The surface that this minibinder covered on the beta-hydroxyacyl-(acyl-carrier-protein) dehydratase FabA/FabZ from Trichlorobacter consisted of a helix flanked by strands on one side and loops on the other. Much of it was nonpolar, with a glutamate and a few other polar side chains among the greasy ones.

The target sequence was: MPFQCLVATLLNPDPTTYLPHRYPFVMLDQVLEQQPGSFARARYRTSAALQAYPQTLLVEAVAQLSGIAAVEQQGEGGFLAAVDQARFGRAPQLGETLEVTARIIKSFGRLCLVEGQVLVGDEELLHVTLTLGIGPL

The 66-residue binder started as: GLSLKEKSYAAHLWLFEMLKEFLEAEGIKVDEKKFESLEKKFKEAFEKGEYVAFFWKAHQELKNNQ

This is the structural model for those sequences.
């Protein structure tokens, strides 16, 4: 209980505190869980005002969350350096809540191998392995 | 070798090209001239840090131009 309270208190639910992007460029609404250097989980509710969510932006959502998961120093950010493998399911439908996860698999200097996933409920819309570069903002 | 910024541009360009693949898989007939024009503009959008918004707009333009 105290650890979970501290994690919840330390998590800033606003992703813009961790990312260089500004609205509407941020693909995440709220960070739900963060284990610095290791893992992050977030949600994004698709907008009813937009016709369709481009499937390729699911990868960008994972990349943004990967930066949140991997970057531990102020003034640095994560940069998508490669999409190593991507398995796409269906496109998200308007009004759905996406759950995004990013897990740091390996770190090599300024590069991280990341495994990410996007779910709607139990349905997988994306499973991706990407390479994230860490550098100054 | 490629800098981190250049690698990031290449990765995002690949994602942009995949927009066309997904639209075609949905049965959308993508206008090749329109796509080529958007792809040329993508580099500037990426350099300005506006590529996510550019993806949204390009996807809308390619889909709704049917």
């Amino acid at each position: 209980m105290p650890f979970q309270c501290l994690v919840a208190t330390l998590l800033n639910p606003d992703p813009t505190t961790y990312l260089p992007h500004r609205y509407p460029f941020v693909m995440l609404d709220q960070v739900l869980e963060q284990q610095p250097g290791s893992f992050a989980r977030a949600r994004y509710r698709t907008s009813a005002a937009l016709q369709a969510y481009p499937q390729t932006l699911l990868v960008e959502a994972v990349a943004q969350l990967s930066g949140i998961a991997a970057v531990e120093q102020q003034g640095e950010g994560g940069f998508l350096a490669a999409v190593d493998q991507a398995r796409f399911g269906r496109a998200p439908q308007l009004g759905e809540t996406l759950e995004v996860t990013a897990r740091i698999i390996k770190s090599f200097g300024r590069l991280c191998l990341v495994e990410g996933q996007v779910l709607v409920g139990d349905e997988e819309l994306l499973h991706v392995t990407l390479t994230l570069g860490i550098g100054p903002l | 070798g490629l800098s981190l910024k250049e690698k990031s541009y290449a990765a995002h360009l690949w994602l942009f090209e995949m927009l066309k693949e997904f639209l075609e898989a949905e049965g959308i007939k993508v206008d090749e001239k329109k796509f080529e024009s958007l792809e040329k503009k993508f580099k500037e959008a990426f350099e300005k840090g506006e590529y996510v918004a550019f993806f949204w707009k390009a996807h809308q333009e390619l889909k709704n131009n049917q």

The binder's first helix lay along the target's strands, at F79 to V83, and reached T56, V59 and E60 on the target's helix. Its third helix met the target's L57 and the loops carrying F25, M27 and Q51 to P54. Each design was made from the best one so far, called the incumbent. All structures and effects on binding described here were computed, not measured.

The first design combined L4Q+Q60L+K63W. The binder's L4, in helix 1, rested on the target's F79 and G133, while in helix 3, Q60 met the target's Q51 and K63 grazed its A52. Computed binding went down sharply. Q4 kept only G133, L60 found no lasting partner, and W63 lay against A52. Lost nonpolar contact with F79 may have contributed, though the three effects could not be separated.

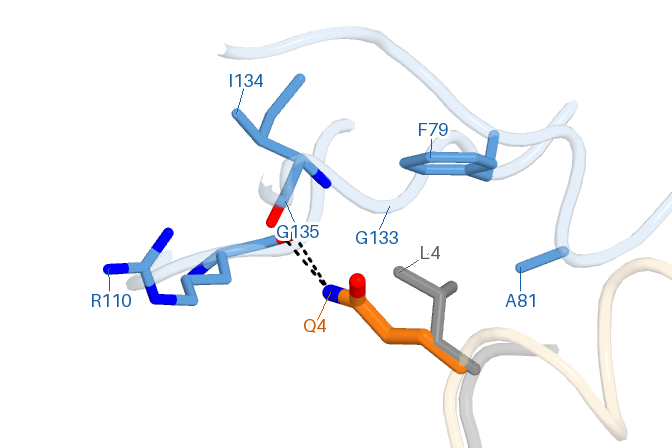
L4Q is shown near the target's F79 and G133, with the old side chain gray, the new one orange and target residues blue. These views use one predicted model apiece and draw its polar contacts as dashes; the discussion ignores those that don't recur across predictions.

H12G+L15H+F22I altered helix 1, where H12 hydrogen-bonded to the target's E60 and touched its L80, L15 covered the target's T56 and V59, and F22 met its Q55, T56 and F88. This design was far inferior by the score and could not be placed reliably on the target. Glycine removes a side chain and loosens helices, and histidine is more polar than leucine, so several causes were plausible.

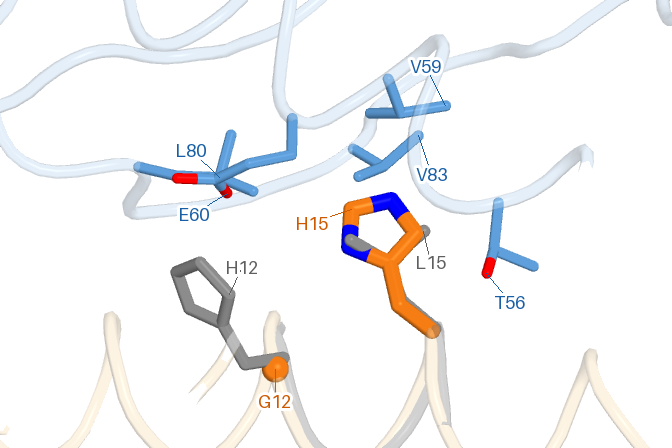
L15H and H12G are overlaid on the earlier pose, beside the target's T56, V59, E60 and L80.

Next came K7P+M18F+Y51W. The binder's K7 leaned on the target's A81, M18 brushed its T56, and Y51 both touched and hydrogen-bonded to its E60. Computed binding fell steeply, and no dependable pose emerged. Proline within helix 1 was a likely culprit, since it cannot donate a backbone hydrogen bond, but either larger aromatic might also have fitted poorly.

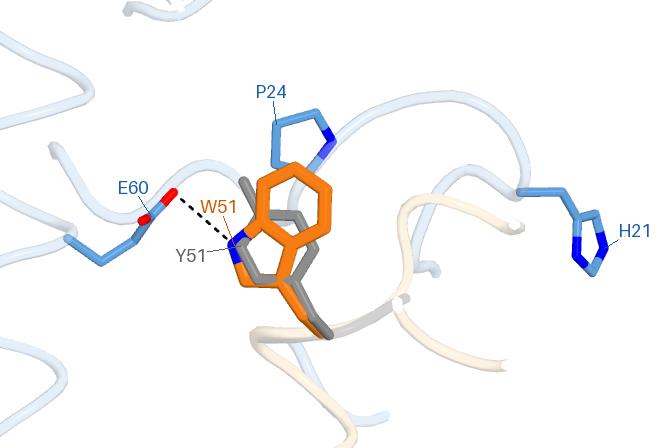
Y51W is shown with the target's H21, P24 and E60.

In M18L+F22Y+F55W, the binder residues replaced were M18, at the edge of the target's T56, F22, against its Q55, T56 and F88, and F55, on its L57. By the score, the result was far inferior to the starting design. Its placement was too uncertain for contacts to explain why, or to single out a mutation.

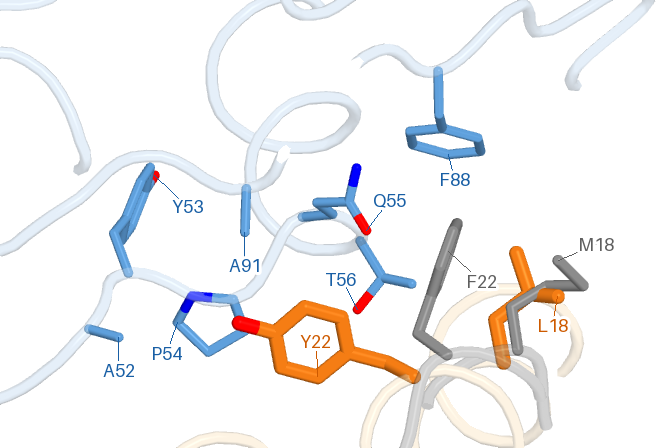
F22Y and M18L appear near the target's Q55, T56 and F88.

Q60E alone changed the helix 3 glutamine that lay against Q51 in a target loop. Computed binding went up, and this design became the incumbent. The binder's new E60 still touched Q51, so the contacts offered no clear explanation. Glutamate keeps nearly the shape of glutamine, which suggested an effect of the added charge.

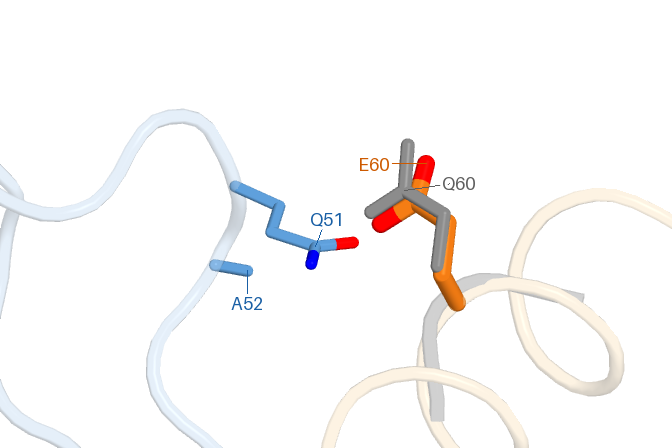
The binder's Q60E is shown beside the target's Q51 and A52.

With Q60E carried forward, F22N replaced the binder ring that met the target's Q55, T56 and F88. Computed binding was essentially unchanged, and the incumbent stayed. N22 touched only Q55, but the binder's M18 now reached the target's F88, and its V52 met the target's L57. These contacts may have compensated for the missing ring.

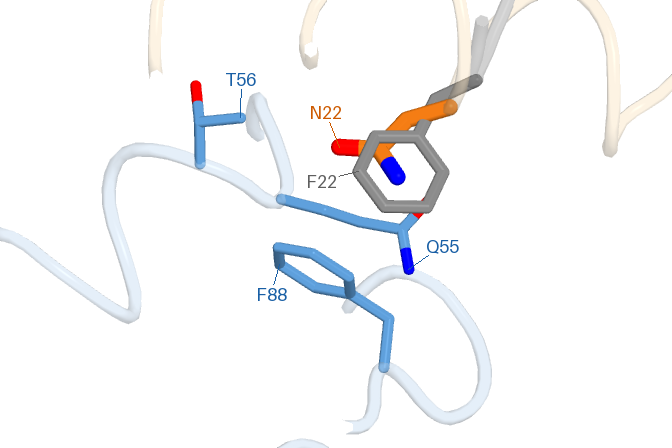
F22N is shown with the target's Q55, T56 and F88.

V52A shortened a helix 3 side chain that, in the incumbent, sat among the target's F25, M27 and E60. The design proved far inferior by the score. Alanine retained only F25, probably leaving unfilled a space that valine's branches had occupied.

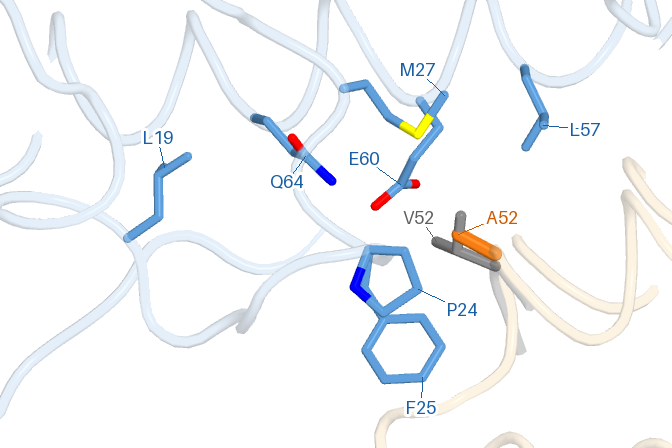
V52A appears among the target's F25, M27, L57 and E60.

M18L+F55M+K63R changed the binder's F55, which rested on the target's L57, along with M18 and K63, which only skimmed the target's T56 and A52, respectively. This design was superior by the score, and all three mutations joined Q60E in the incumbent. L18 now fitted against the target's T56 and F88, M55 kept L57, and R63 settled on A52.

Nearby, the binder's L15 gained the target's V83, and its Y51 and V52 gained L57. In exchange, Y51 lost its hydrogen bond to the target's E60, V52 left that glutamate, and the binder's A53 left the target's F25. Better nonpolar packing may have outweighed these losses, but no single mutation could be credited. M18L had also been part of a far inferior design, a reminder that a combination's result is no verdict on each member.

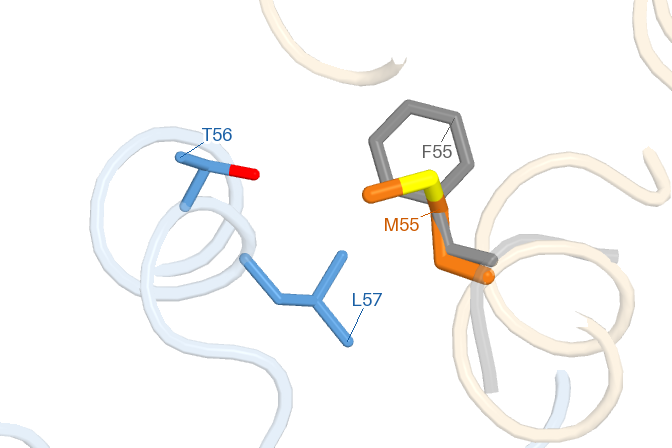
F55M is shown beside the target's T56 and L57.

L4S+L19F+W56A followed. The binder's L4 touched the target's F79 and G133, L19 touched its P54, and W56 spread across its Y23, A49, Q51, Y53, P54 and L57. Computed binding dropped a long way. The binder shifted, with S4 keeping F79, F19 keeping P54, and A56 reaching only the target's L50. The backbone hydrogen bond between the binder's L15 and the target's T56 also disappeared. Removal of the broad tryptophan ring seemed the likeliest cause, although it was not tested alone.

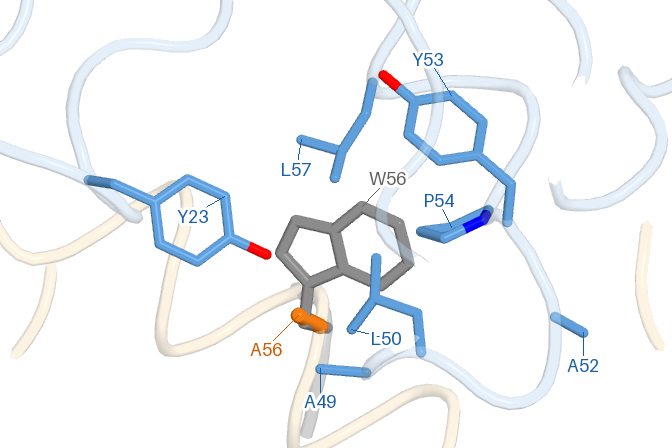
W56A is shown with the target's Y23, A49, L50, Y53, P54 and L57.

L4I exchanged the binder leucine on the target's F79 and G133 for its isomer. The design was inferior by the score. I4 kept both partners and added the target's R110, and the binder's N64 hydrogen-bonded to the target's Q51. However, the binder's L15 lost the target's V83, and its V52 lost L57. Gains at the rim apparently did not repay losses near the center.

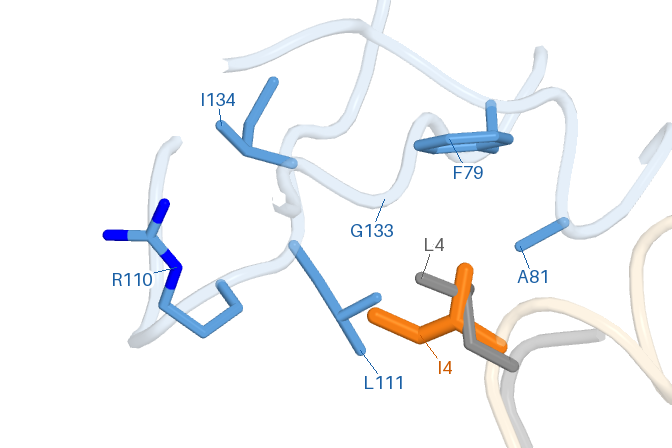
L4I appears beside the target's F79, R110 and G133.

V52L lengthened the binder valine, which by now lay against the target's M27 and L57. Computed binding went down. Leucine met the target's F25 and E60 instead. In helix 1, L15 lost the target's V83, L18 lost its F88, and L19 moved from its P54 to T56. Together with V52A, this suggested a site sized for valine, where a larger residue disturbed packing elsewhere.

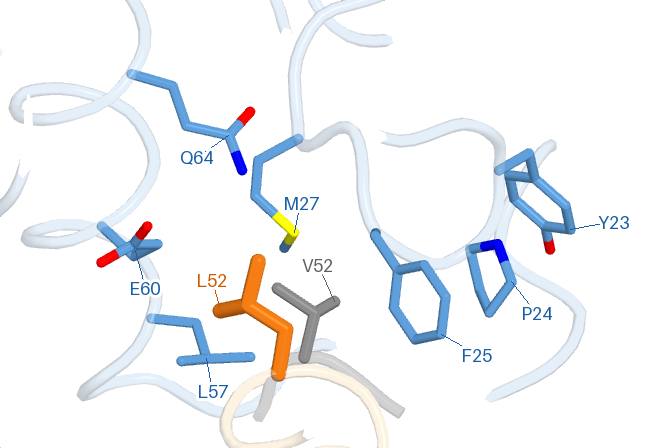
V52L is shown among the target's F25, M27, L57 and E60.

Near the end of helix 3, R63P replaced the arginine lying on the target's A52. By the score, this was far inferior. Proline made no persistent target contact, and the binder moved, bringing its A53 onto the target's F25 and breaking the backbone hydrogen bond between its L15 and the target's T56. Both the lost contact and a distorted helix end could have mattered.

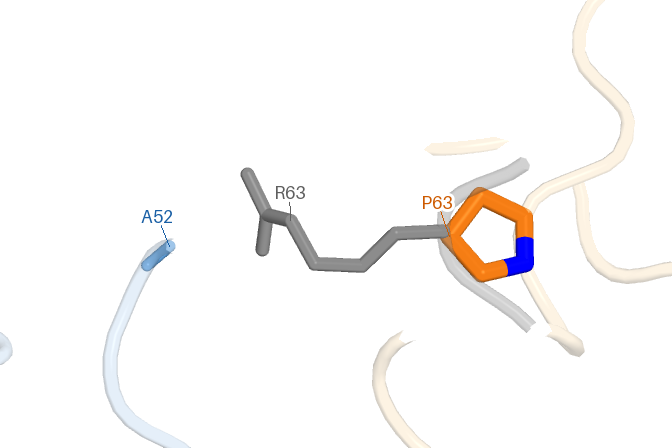
R63P is shown next to the target's A52.

L15I altered a central helix 1 residue that touched the target's T56, V59 and V83 and made that backbone hydrogen bond to T56. Computed binding declined. Isoleucine preserved the bond and the contacts with T56 and V59 but missed V83, while the binder's V52 lost the target's L57. Branching closer to the backbone probably suited this site less well.

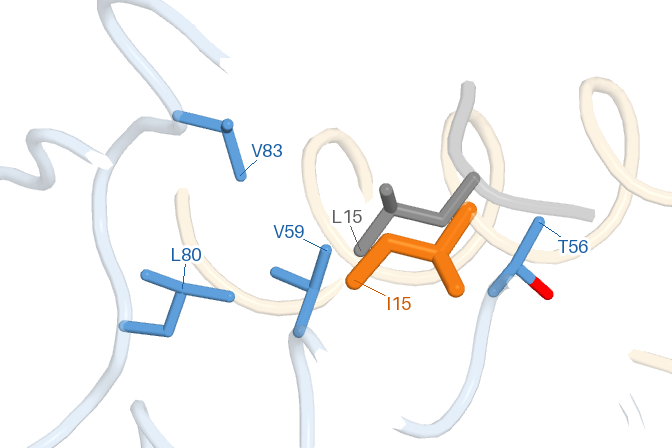
L15I appears with the target's T56, V59, L80 and V83.

A53Y put a large ring on helix 3 where alanine had scarcely reached the target's Y23 and P24. It came out inferior by the score. The tyrosine met the target's F25, but the binder's L15 lost both the target's V83 and its hydrogen bond to T56, and the binder's Y51 lost L57. Accommodating the ring may have eased the binder away from its other contacts.

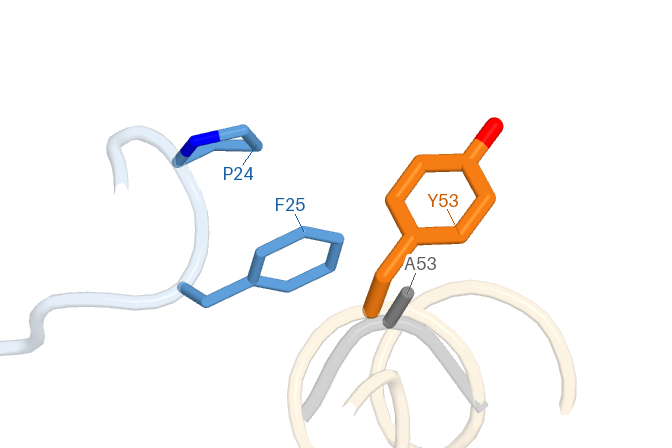
The binder's A53Y is shown near the target's P24 and F25.

L19P changed the helix 1 leucine that rested on the target's P54. Computed binding went far down, and the prediction gave no trustworthy arrangement of the complex. Proline probably disrupted the helix between the binder's L15 and F22, a stretch that faced the target.

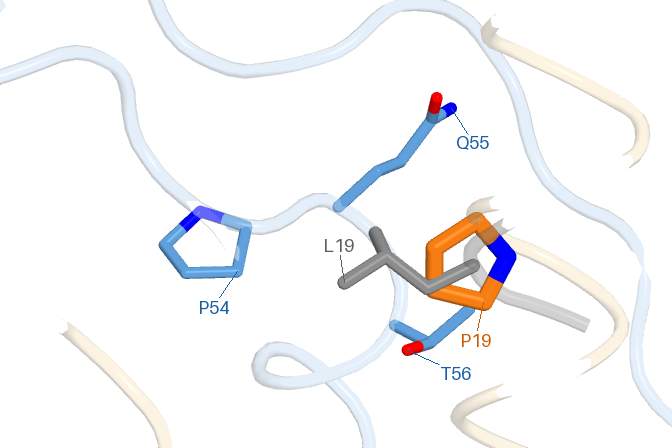
The binder's L19P is overlaid on the earlier pose, near the target's P54, Q55 and T56.

L4I+L18E+A53E involved the binder's L4, on the target's F79 and G133, L18, on its T56 and F88, and A53, just within reach of its Y23 and P24. The combination was far inferior by the score. I4 kept leucine's partners and E53 met the target's F25, but E18 lost F88 and hardly touched T56. Since L4I alone had cost less, the glutamates probably added to the penalty by placing charge near aromatic surfaces.

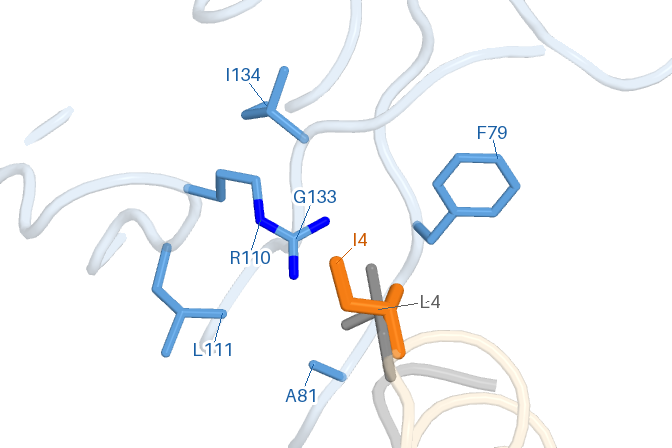
L4I is shown with the target's F79, A81 and G133.

L4Y+A11N+L19I changed helix 1 at L4, on the target's F79 and G133, at A11, on its L80, and at L19, on its P54. Computed binding fell heavily. Y4 added the target's R110, L111 and I134 and hydrogen-bonded to the R110 backbone, while N11 bonded to the target's backbone at L80 and A81. Yet I19 left P54, the binder's L15 and L18 lost the target's V83 and F88, and its S8 now bonded to L80 through the backbone instead. New hydrogen bonds must repay the cost of displacing water, and these may have been a poor trade for nonpolar packing.

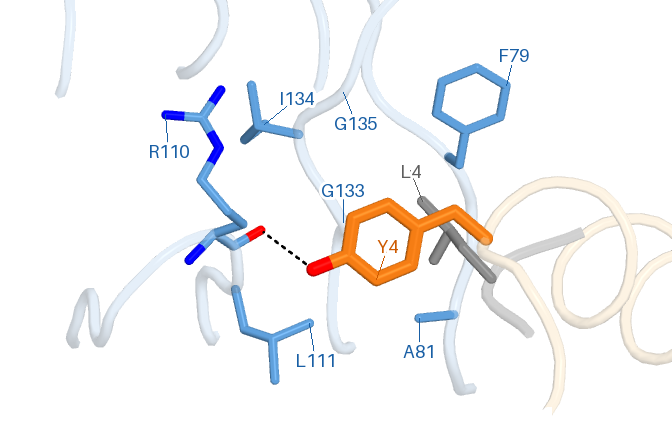
L4Y appears among the target's F79, R110, L111, G133 and I134.

S8M+V52F+M55R replaced the binder's S8, hydrogen-bonded to the target's L80 backbone, V52, against its M27 and L57, and M55, also on L57. The design was far inferior by the score, with no reliable pose to inspect. Losing the serine hydroxyl, crowding the valine site and bringing charge to a leucine surface were all possible reasons.

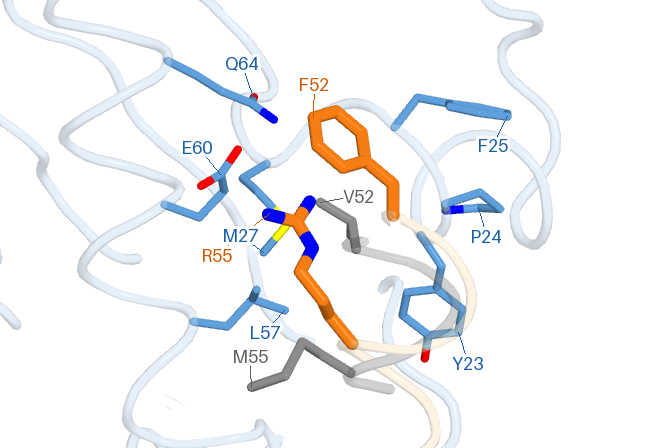
V52F and M55R are overlaid on the earlier pose, with the target's F25, M27, L57 and E60.

The best design overall was therefore M18L+F55M+Q60E+K63R, far superior to the start by the score and with a confidently predicted interface.

Its sequence was: GLSLKEKSYAAHLWLFELLKEFLEAEGIKVDEKKFESLEKKFKEAFEKGEYVAFMWKAHEELRNNQ

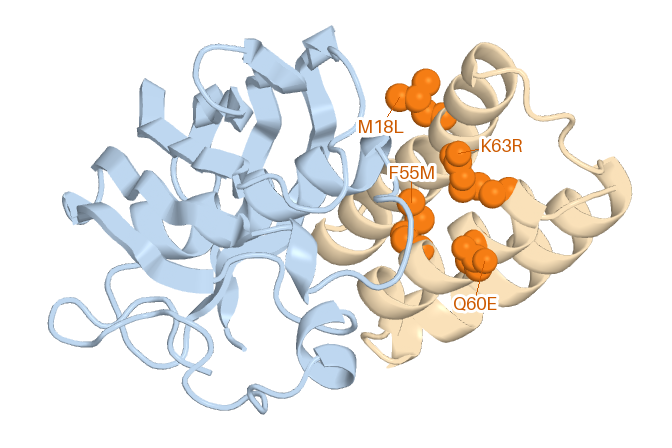
The final complex is shown with the target pale blue, the binder pale orange and side chains that differ from the start as orange spheres.

Against this target, the predictions favored closely fitted nonpolar side chains on both contacting helices. On binder helix 1, that meant leucine rather than isoleucine at position 4, against the target's F79, and at 15, against its T56, V59 and V83. Leucines at 18 and 19 covered the target's F88 and P54. The binder's S8 and H12 supplied hydrogen bonds to the target's L80 backbone and E60, though neither was tested alone. Binder position 22 tolerated asparagine, at least while 18 was methionine.

On helix 3, the predictions favored valine at 52 over a smaller or larger residue, alanine over tyrosine at 53, and glutamate over glutamine at 60. The best design also had M55 on the target's L57, W56 spanning the target's loops and R63 on its A52. They disfavored proline in either helix and, less certainly, charge beside the target's F25, L57 or F88. Extra contacts at the rim were not rewarded when they came at the expense of central packing, particularly that of the binder's L15 against the target's V83.